Substitutions in a minibinder against a Sphingomonas Hpt domain-containing protein

The target was an Hpt domain-containing protein from an unclassified Sphingomonas.

Target sequence: MEDDFTRMLADRFRTRAASDYSGLLDALQANDLERVFALSHALSGTAGTLGFPEISKHAENLERAVDAGQTDVWQVAYPLVEALRALSCGTDGS

Starting binder, the first template: ELSLKRKLENFVELLSLLLDDEGFAEVVKELREILNNDDPKEAFEKIFKKMIKVYKKMVESEGVDEEEIRAIERMIKNFQKLYEKNFLN

Every structure and outcome here was computed, and no affinity was measured.

1. The first variant changed the binder's R to K at position 6 and D to K at position 20. R6 had hydrogen-bonded to target H41 and S44 and formed a salt bridge with E63, while D20 had paired with target R16. Computed binding went down. K6 only grazed H41 and S44, and K20 put a positive charge near target R12. Either lysine could have been responsible, since each disrupted polar contacts.

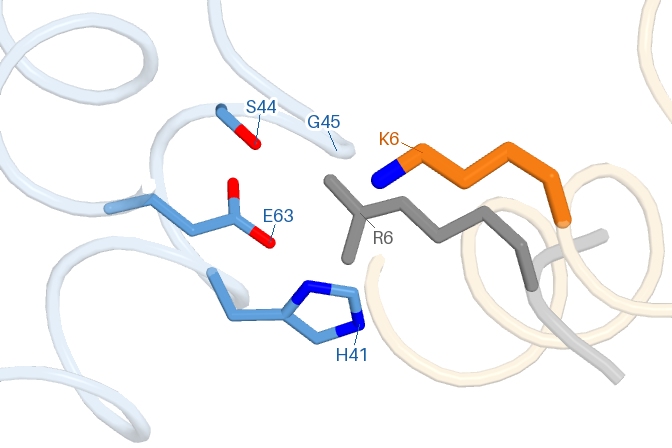
R to K at position 6 near target H41, S44 and E63, with the old side chain gray, the new one orange and target residues blue. These views use one predicted model apiece and draw its polar contacts as dashes; the discussion ignores those that don't recur across predictions.

2. Next came R to Y at position 6 and M to Y at position 75. The arginine had engaged target H41, S44 and E63, and the methionine had rested against target F5. The modelled interface deteriorated. Y75 still met F5, but Y6 found no steady partner. The lost hydrogen bonds were a plausible cause, although contacts shifted elsewhere too.

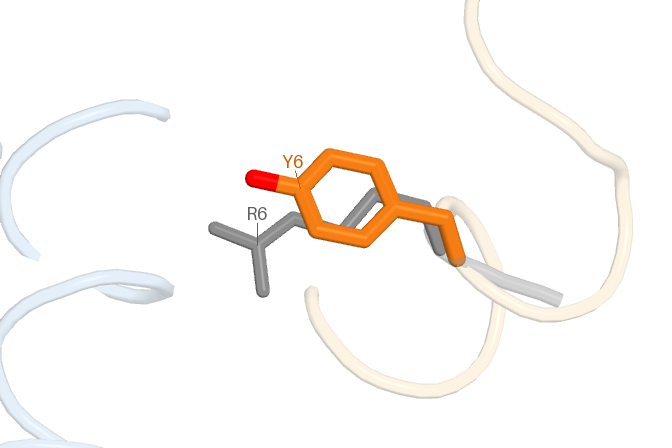
R to Y at position 6, with the old binder overlaid on the new pose and no target residue close enough to draw.

3. This variant combined L to M at positions 14 and 17 with R to H at position 70. Binder L14 had touched target T46 and L50, L17 had nestled among L9, R12, F13 and R16, and R70 had no regular partner. The predicted loss was large. M14 added T49, while M17 gained T46 but kept only F13 and a backbone hydrogen bond to R12. H70 stayed out of contact. Flexible methionine may have filled this surface less well than branched leucine.

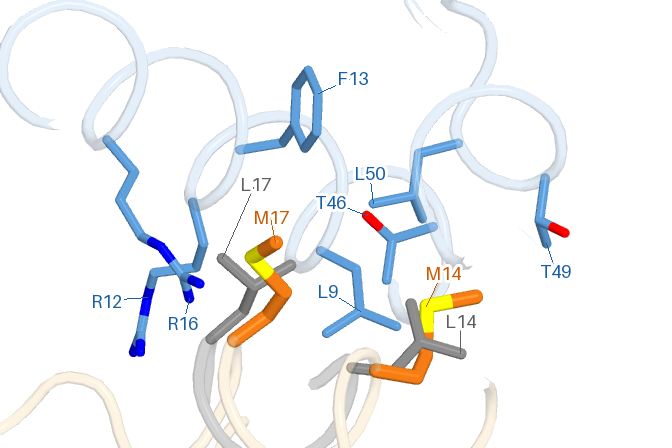
L to M at positions 14 and 17, with target L9, R12, F13, R16, T46, T49 and L50.

4. Three substitutions went in together: E to R at position 9, E to T at position 13 and R to E at position 74. The original residues had, respectively, hydrogen-bonded to target H41, touched A42, and met both D3 and F5. Computed binding fell steeply. The binder could no longer be placed reliably, so the charge reversals were suspects without contacts to confirm them.

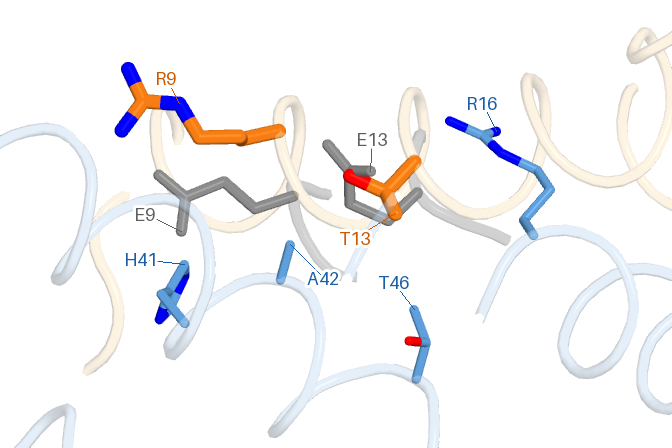
E to R at position 9 and E to T at position 13, with target R16, H41, A42 and T46.

5. The substitutions here were V to I at position 27, A to M at position 71 and M to F at position 75. Binder V27 had made no lasting target contact, while A71 and M75 had each touched only target F5. The combination was predicted to boost binding and became the template. M71 reached target F5, M8 and L9, F75 covered F5 and L9, and I27 remained off the interface. The larger side chains probably buried more of this hydrophobic patch, though none was tested alone.

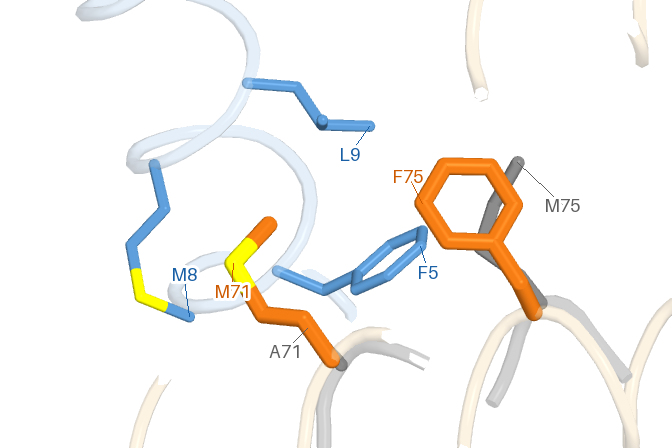
A to M at position 71 and M to F at position 75, with target F5, M8 and L9.

6. The new template received N to H at position 10, D to Y at position 20 and E to W at position 67. These positions had contacted target G45, R16 and M8, respectively. The modelled interface deteriorated badly. H10 scarcely reached G45, Y20 lay along target R12, T15 and R16, and W67 met R12 instead of M8. Trading two acids for aromatic rings near these arginines, and losing the R16 salt bridge, may have been costly.

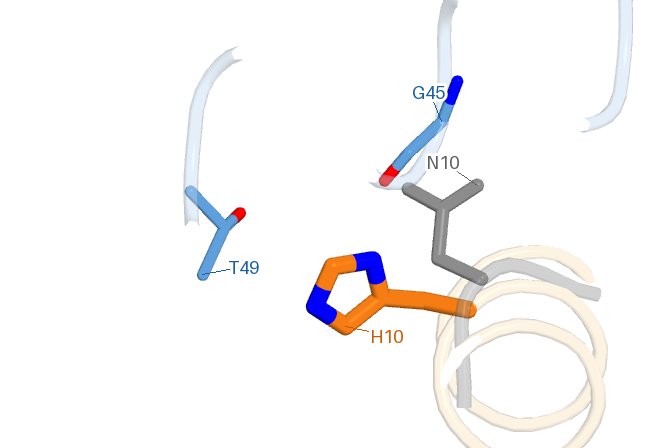
N to H at position 10, with target G45 and T49.

7. A single substitution followed, R to Q at position 74, where the arginine had leaned on target F5. Computed binding was essentially unchanged, and the template stayed. Glutamine also lay against F5, suggesting that this contact did not need a positive charge.

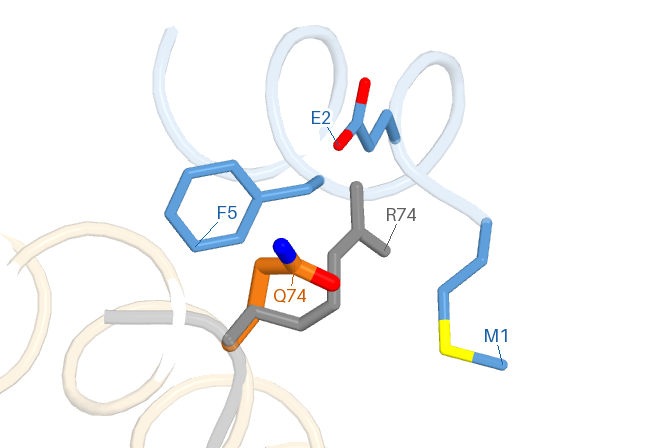
R to Q at position 74, with target M1, E2 and F5.

8. R to T at position 6 replaced the side chain that had hydrogen-bonded to target S44 and to both the ring and backbone of H41. This was expected to reduce affinity sharply. T6 held no stable contact, presumably because it was too short to span the gap. Made alone, the substitution showed how much the modelled interface depended on binder R6.

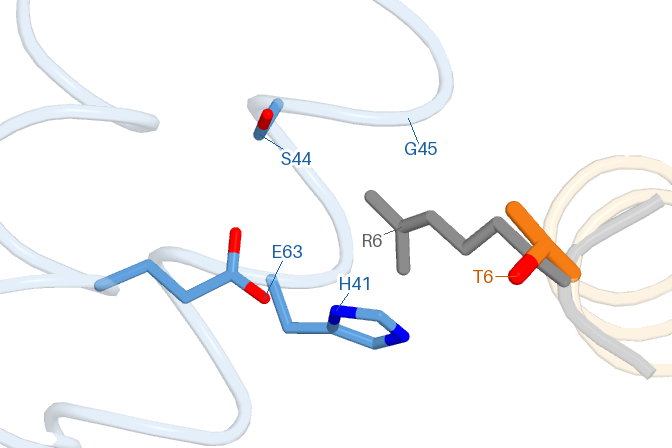
R to T at position 6, with target H41, S44, G45 and E63.

9. This variant carried R to F at position 6, E to L at position 13 and L to M at position 18. Binder R6 had bonded to target H41 and S44, E13 had touched A42, and the L18 backbone had bonded to R12. A large predicted loss followed. No dependable binding arrangement emerged. Removing R6 might have been enough, given variant 8, but the other substitutions could have contributed.

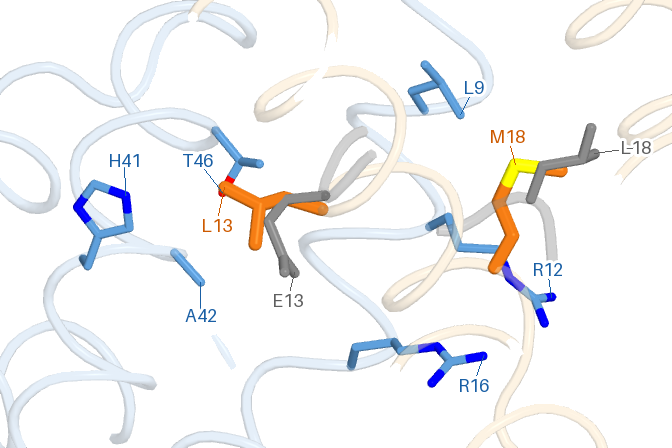
E to L at position 13 and L to M at position 18, with target L9, R12, R16, H41, A42 and T46.

10. R to Y at position 6 was now paired with L to I at position 17. The arginine had bonded to target H41 and S44, and the leucine had contacted R12, F13 and R16. The pair was predicted to diminish binding. Y6 touched H41 without hydrogen bonds, while I17 gained target L9 and T46 but left R16. Binder S16 and D20 also let go of target R16. New hydrogen bonds from binder N10 to target T46 and T49 apparently did not compensate.

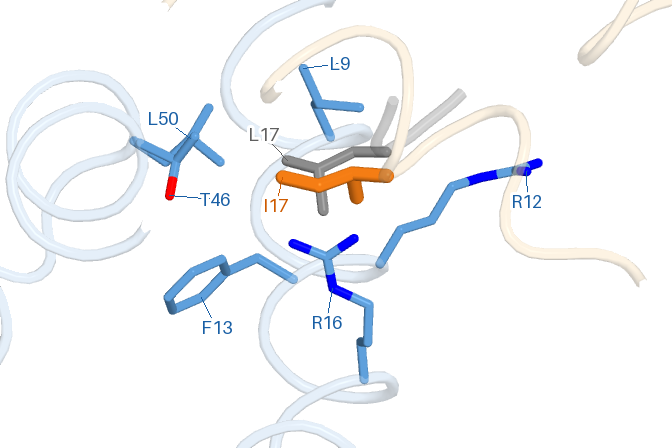
L to I at position 17, with target L9, R12, F13, R16, T46 and L50.

11. E to V at position 68 replaced a glutamate that had formed a salt bridge with target R12. Computed binding went up, and the variant became the template. V68 merely brushed R12, but binder D21 and E22 both formed salt bridges with it, and binder L17 gained target L9. Removing one partner seemed to free the arginine for a better arrangement.

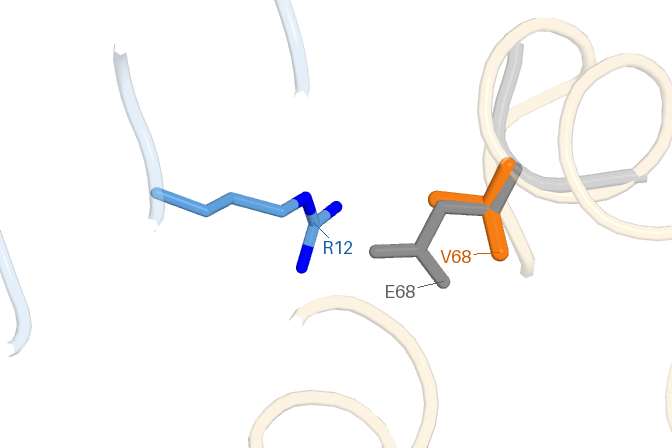
E to V at position 68, with target R12.

12. The next substitution was N to Y at position 78, where asparagine had only skimmed target F5. The result was a predicted loss. The tyrosine made no consistent contact, and the links from binder R6 to target E63 and from binder S16's backbone to target R16 disappeared. The local contacts did not explain those distant changes.

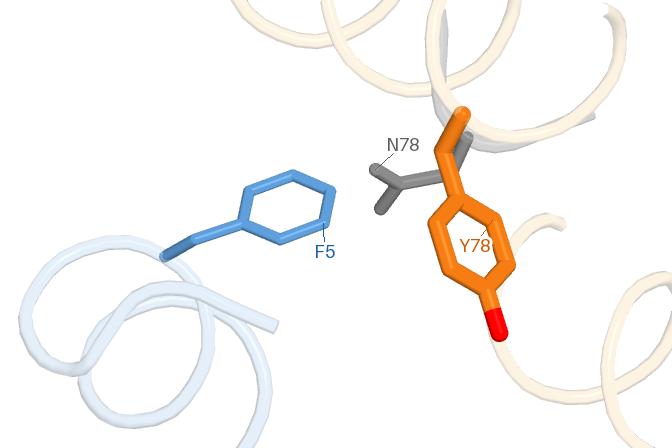
N to Y at position 78, with target F5.

13. D to E at position 21 lengthened an acid that had paired with target R12. The modelled interface was about as good as before, so the template was retained. E21 kept the salt bridge, suggesting that either length could serve. Binder R6 lost its hydrogen bonds to target H41 without an evident penalty.

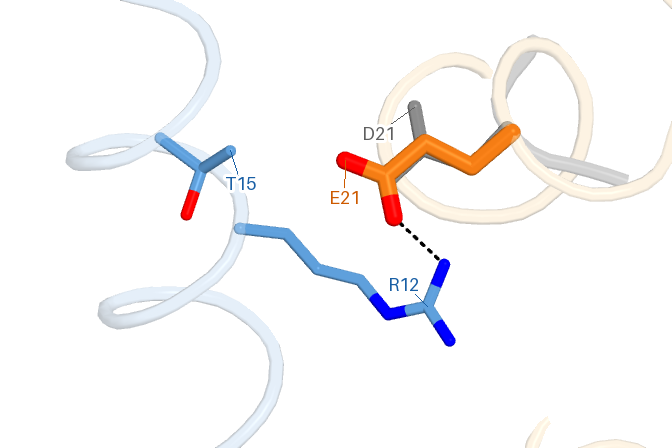
D to E at position 21, with target R12 and T15.

14. N to I at position 10 was combined with R to Q at position 74. Binder N10 had lain against target G45, and in this template R74 had touched F5 and paired with D3. The variant was expected to enhance affinity and became the template. I10 stayed on G45, Q74 kept F5 without the salt bridge, and binder L14 gained target T49. Since the glutamine had been neutral on an earlier template, isoleucine was the likelier contributor, perhaps by covering the flat surface at the glycine.

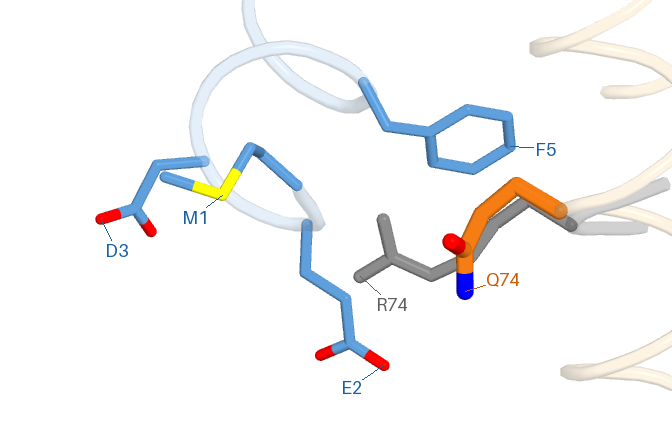
R to Q at position 74, with target M1, E2, D3 and F5.

15. This variant made three conservative substitutions: E to Q at position 13, E to D at position 67 and M to L at position 71. The first two positions had touched target A42 and M8, respectively, and M71 had spanned F5, M8 and L9. Computed binding declined. Q13 and D67 kept their partners, but L71 missed L9. Its shorter reach offered one explanation, and the charge removed at position 13 another.

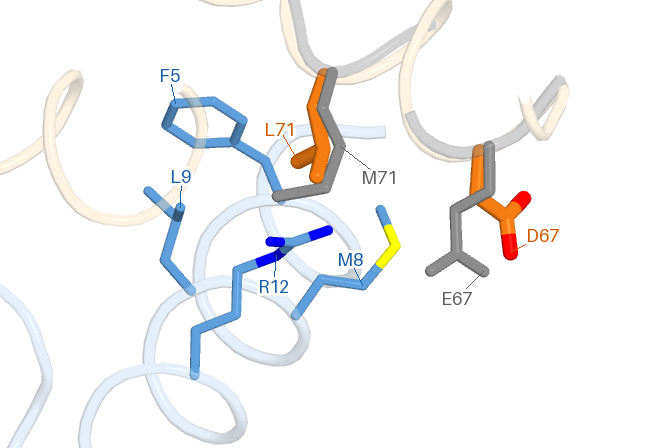
M to L at position 71 and E to D at position 67, with target F5, M8, L9 and R12.

16. Here the substitutions were R to F at position 6, D to E at position 21 and M to G at position 71. The old residues had engaged target H41 and S44, R12, and the F5 patch, respectively. The modelled interface deteriorated severely. F6 touched H41 without hydrogen bonding, E21 had no steady partner, and G71 hardly reached F5. Because E21 had been tolerated alone, stripping contacts at both other positions was the probable cause.

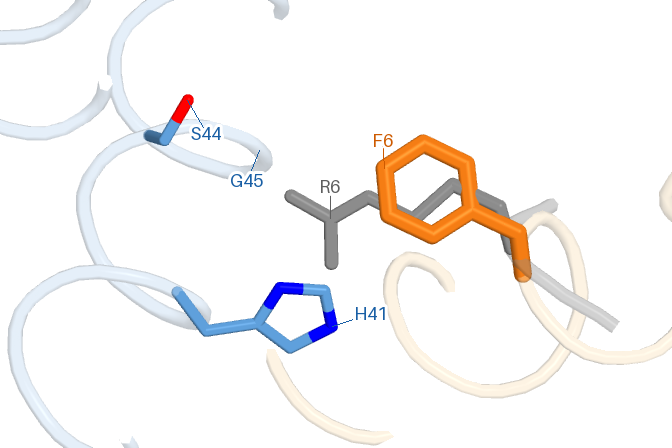
R to F at position 6, with target H41, S44 and G45.

17. E to W at position 22 accompanied M to F at position 71. The glutamate had paired with target R12, and the methionine had covered F5, M8 and L9. These substitutions were expected to reduce affinity. W22 made no lasting contact, F71 missed L9, and binder E67 lost target M8. Either the missing salt bridge or the rigid ring's fit could have been responsible.

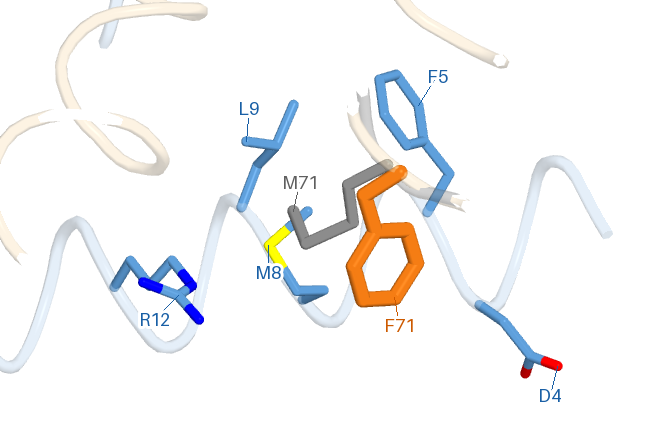
M to F at position 71, with target F5, M8, L9 and R12.

The best design was variant 14, with a confidently modelled interface and a large predicted gain over the start. It carried forward I27, M71 and F75 from variant 5 and V68 from variant 11, and added I10 and Q74.

Final sequence: ELSLKRKLEIFVELLSLLLDDEGFAEIVKELREILNNDDPKEAFEKIFKKMIKVYKKMVESEGVDEEVIRMIEQFIKNFQKLYEKNFLN

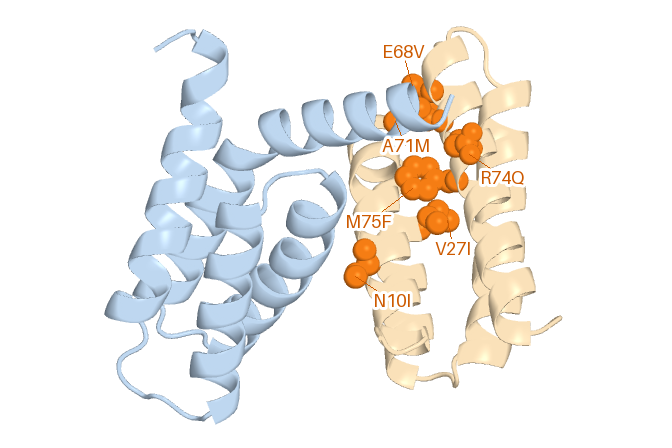
The final complex, with the target pale blue, the binder pale orange and side chains that differ from the start as orange spheres.

The predictions favored arginine at binder position 6, reaching target H41 and S44. Every variant that replaced it fared worse, although only threonine was tested alone. Along the same helix, they favored hydrophobic side chains: I10 over target G45, L14 against T46, T49 and L50, and L17 among L9, R12, F13 and R16. Binder E9 and E13 remained beside target H41 and A42, but their individual value was untested.

At the target's F5, M8 and L9 patch, the predictions favored binder M71 and F75. Variants with leucine, phenylalanine or glycine at position 71 all lost its L9 contact and fared worse, always alongside other substitutions. For target R16 and R12, the favored arrangement was acids at binder positions 20, 21 and 22, with valine rather than another acid at 68. The predictions argued against lysine or aromatic rings in place of the acids at 20 or 22, again only in combinations, and against tyrosine at position 78, which added bulk without gaining a contact.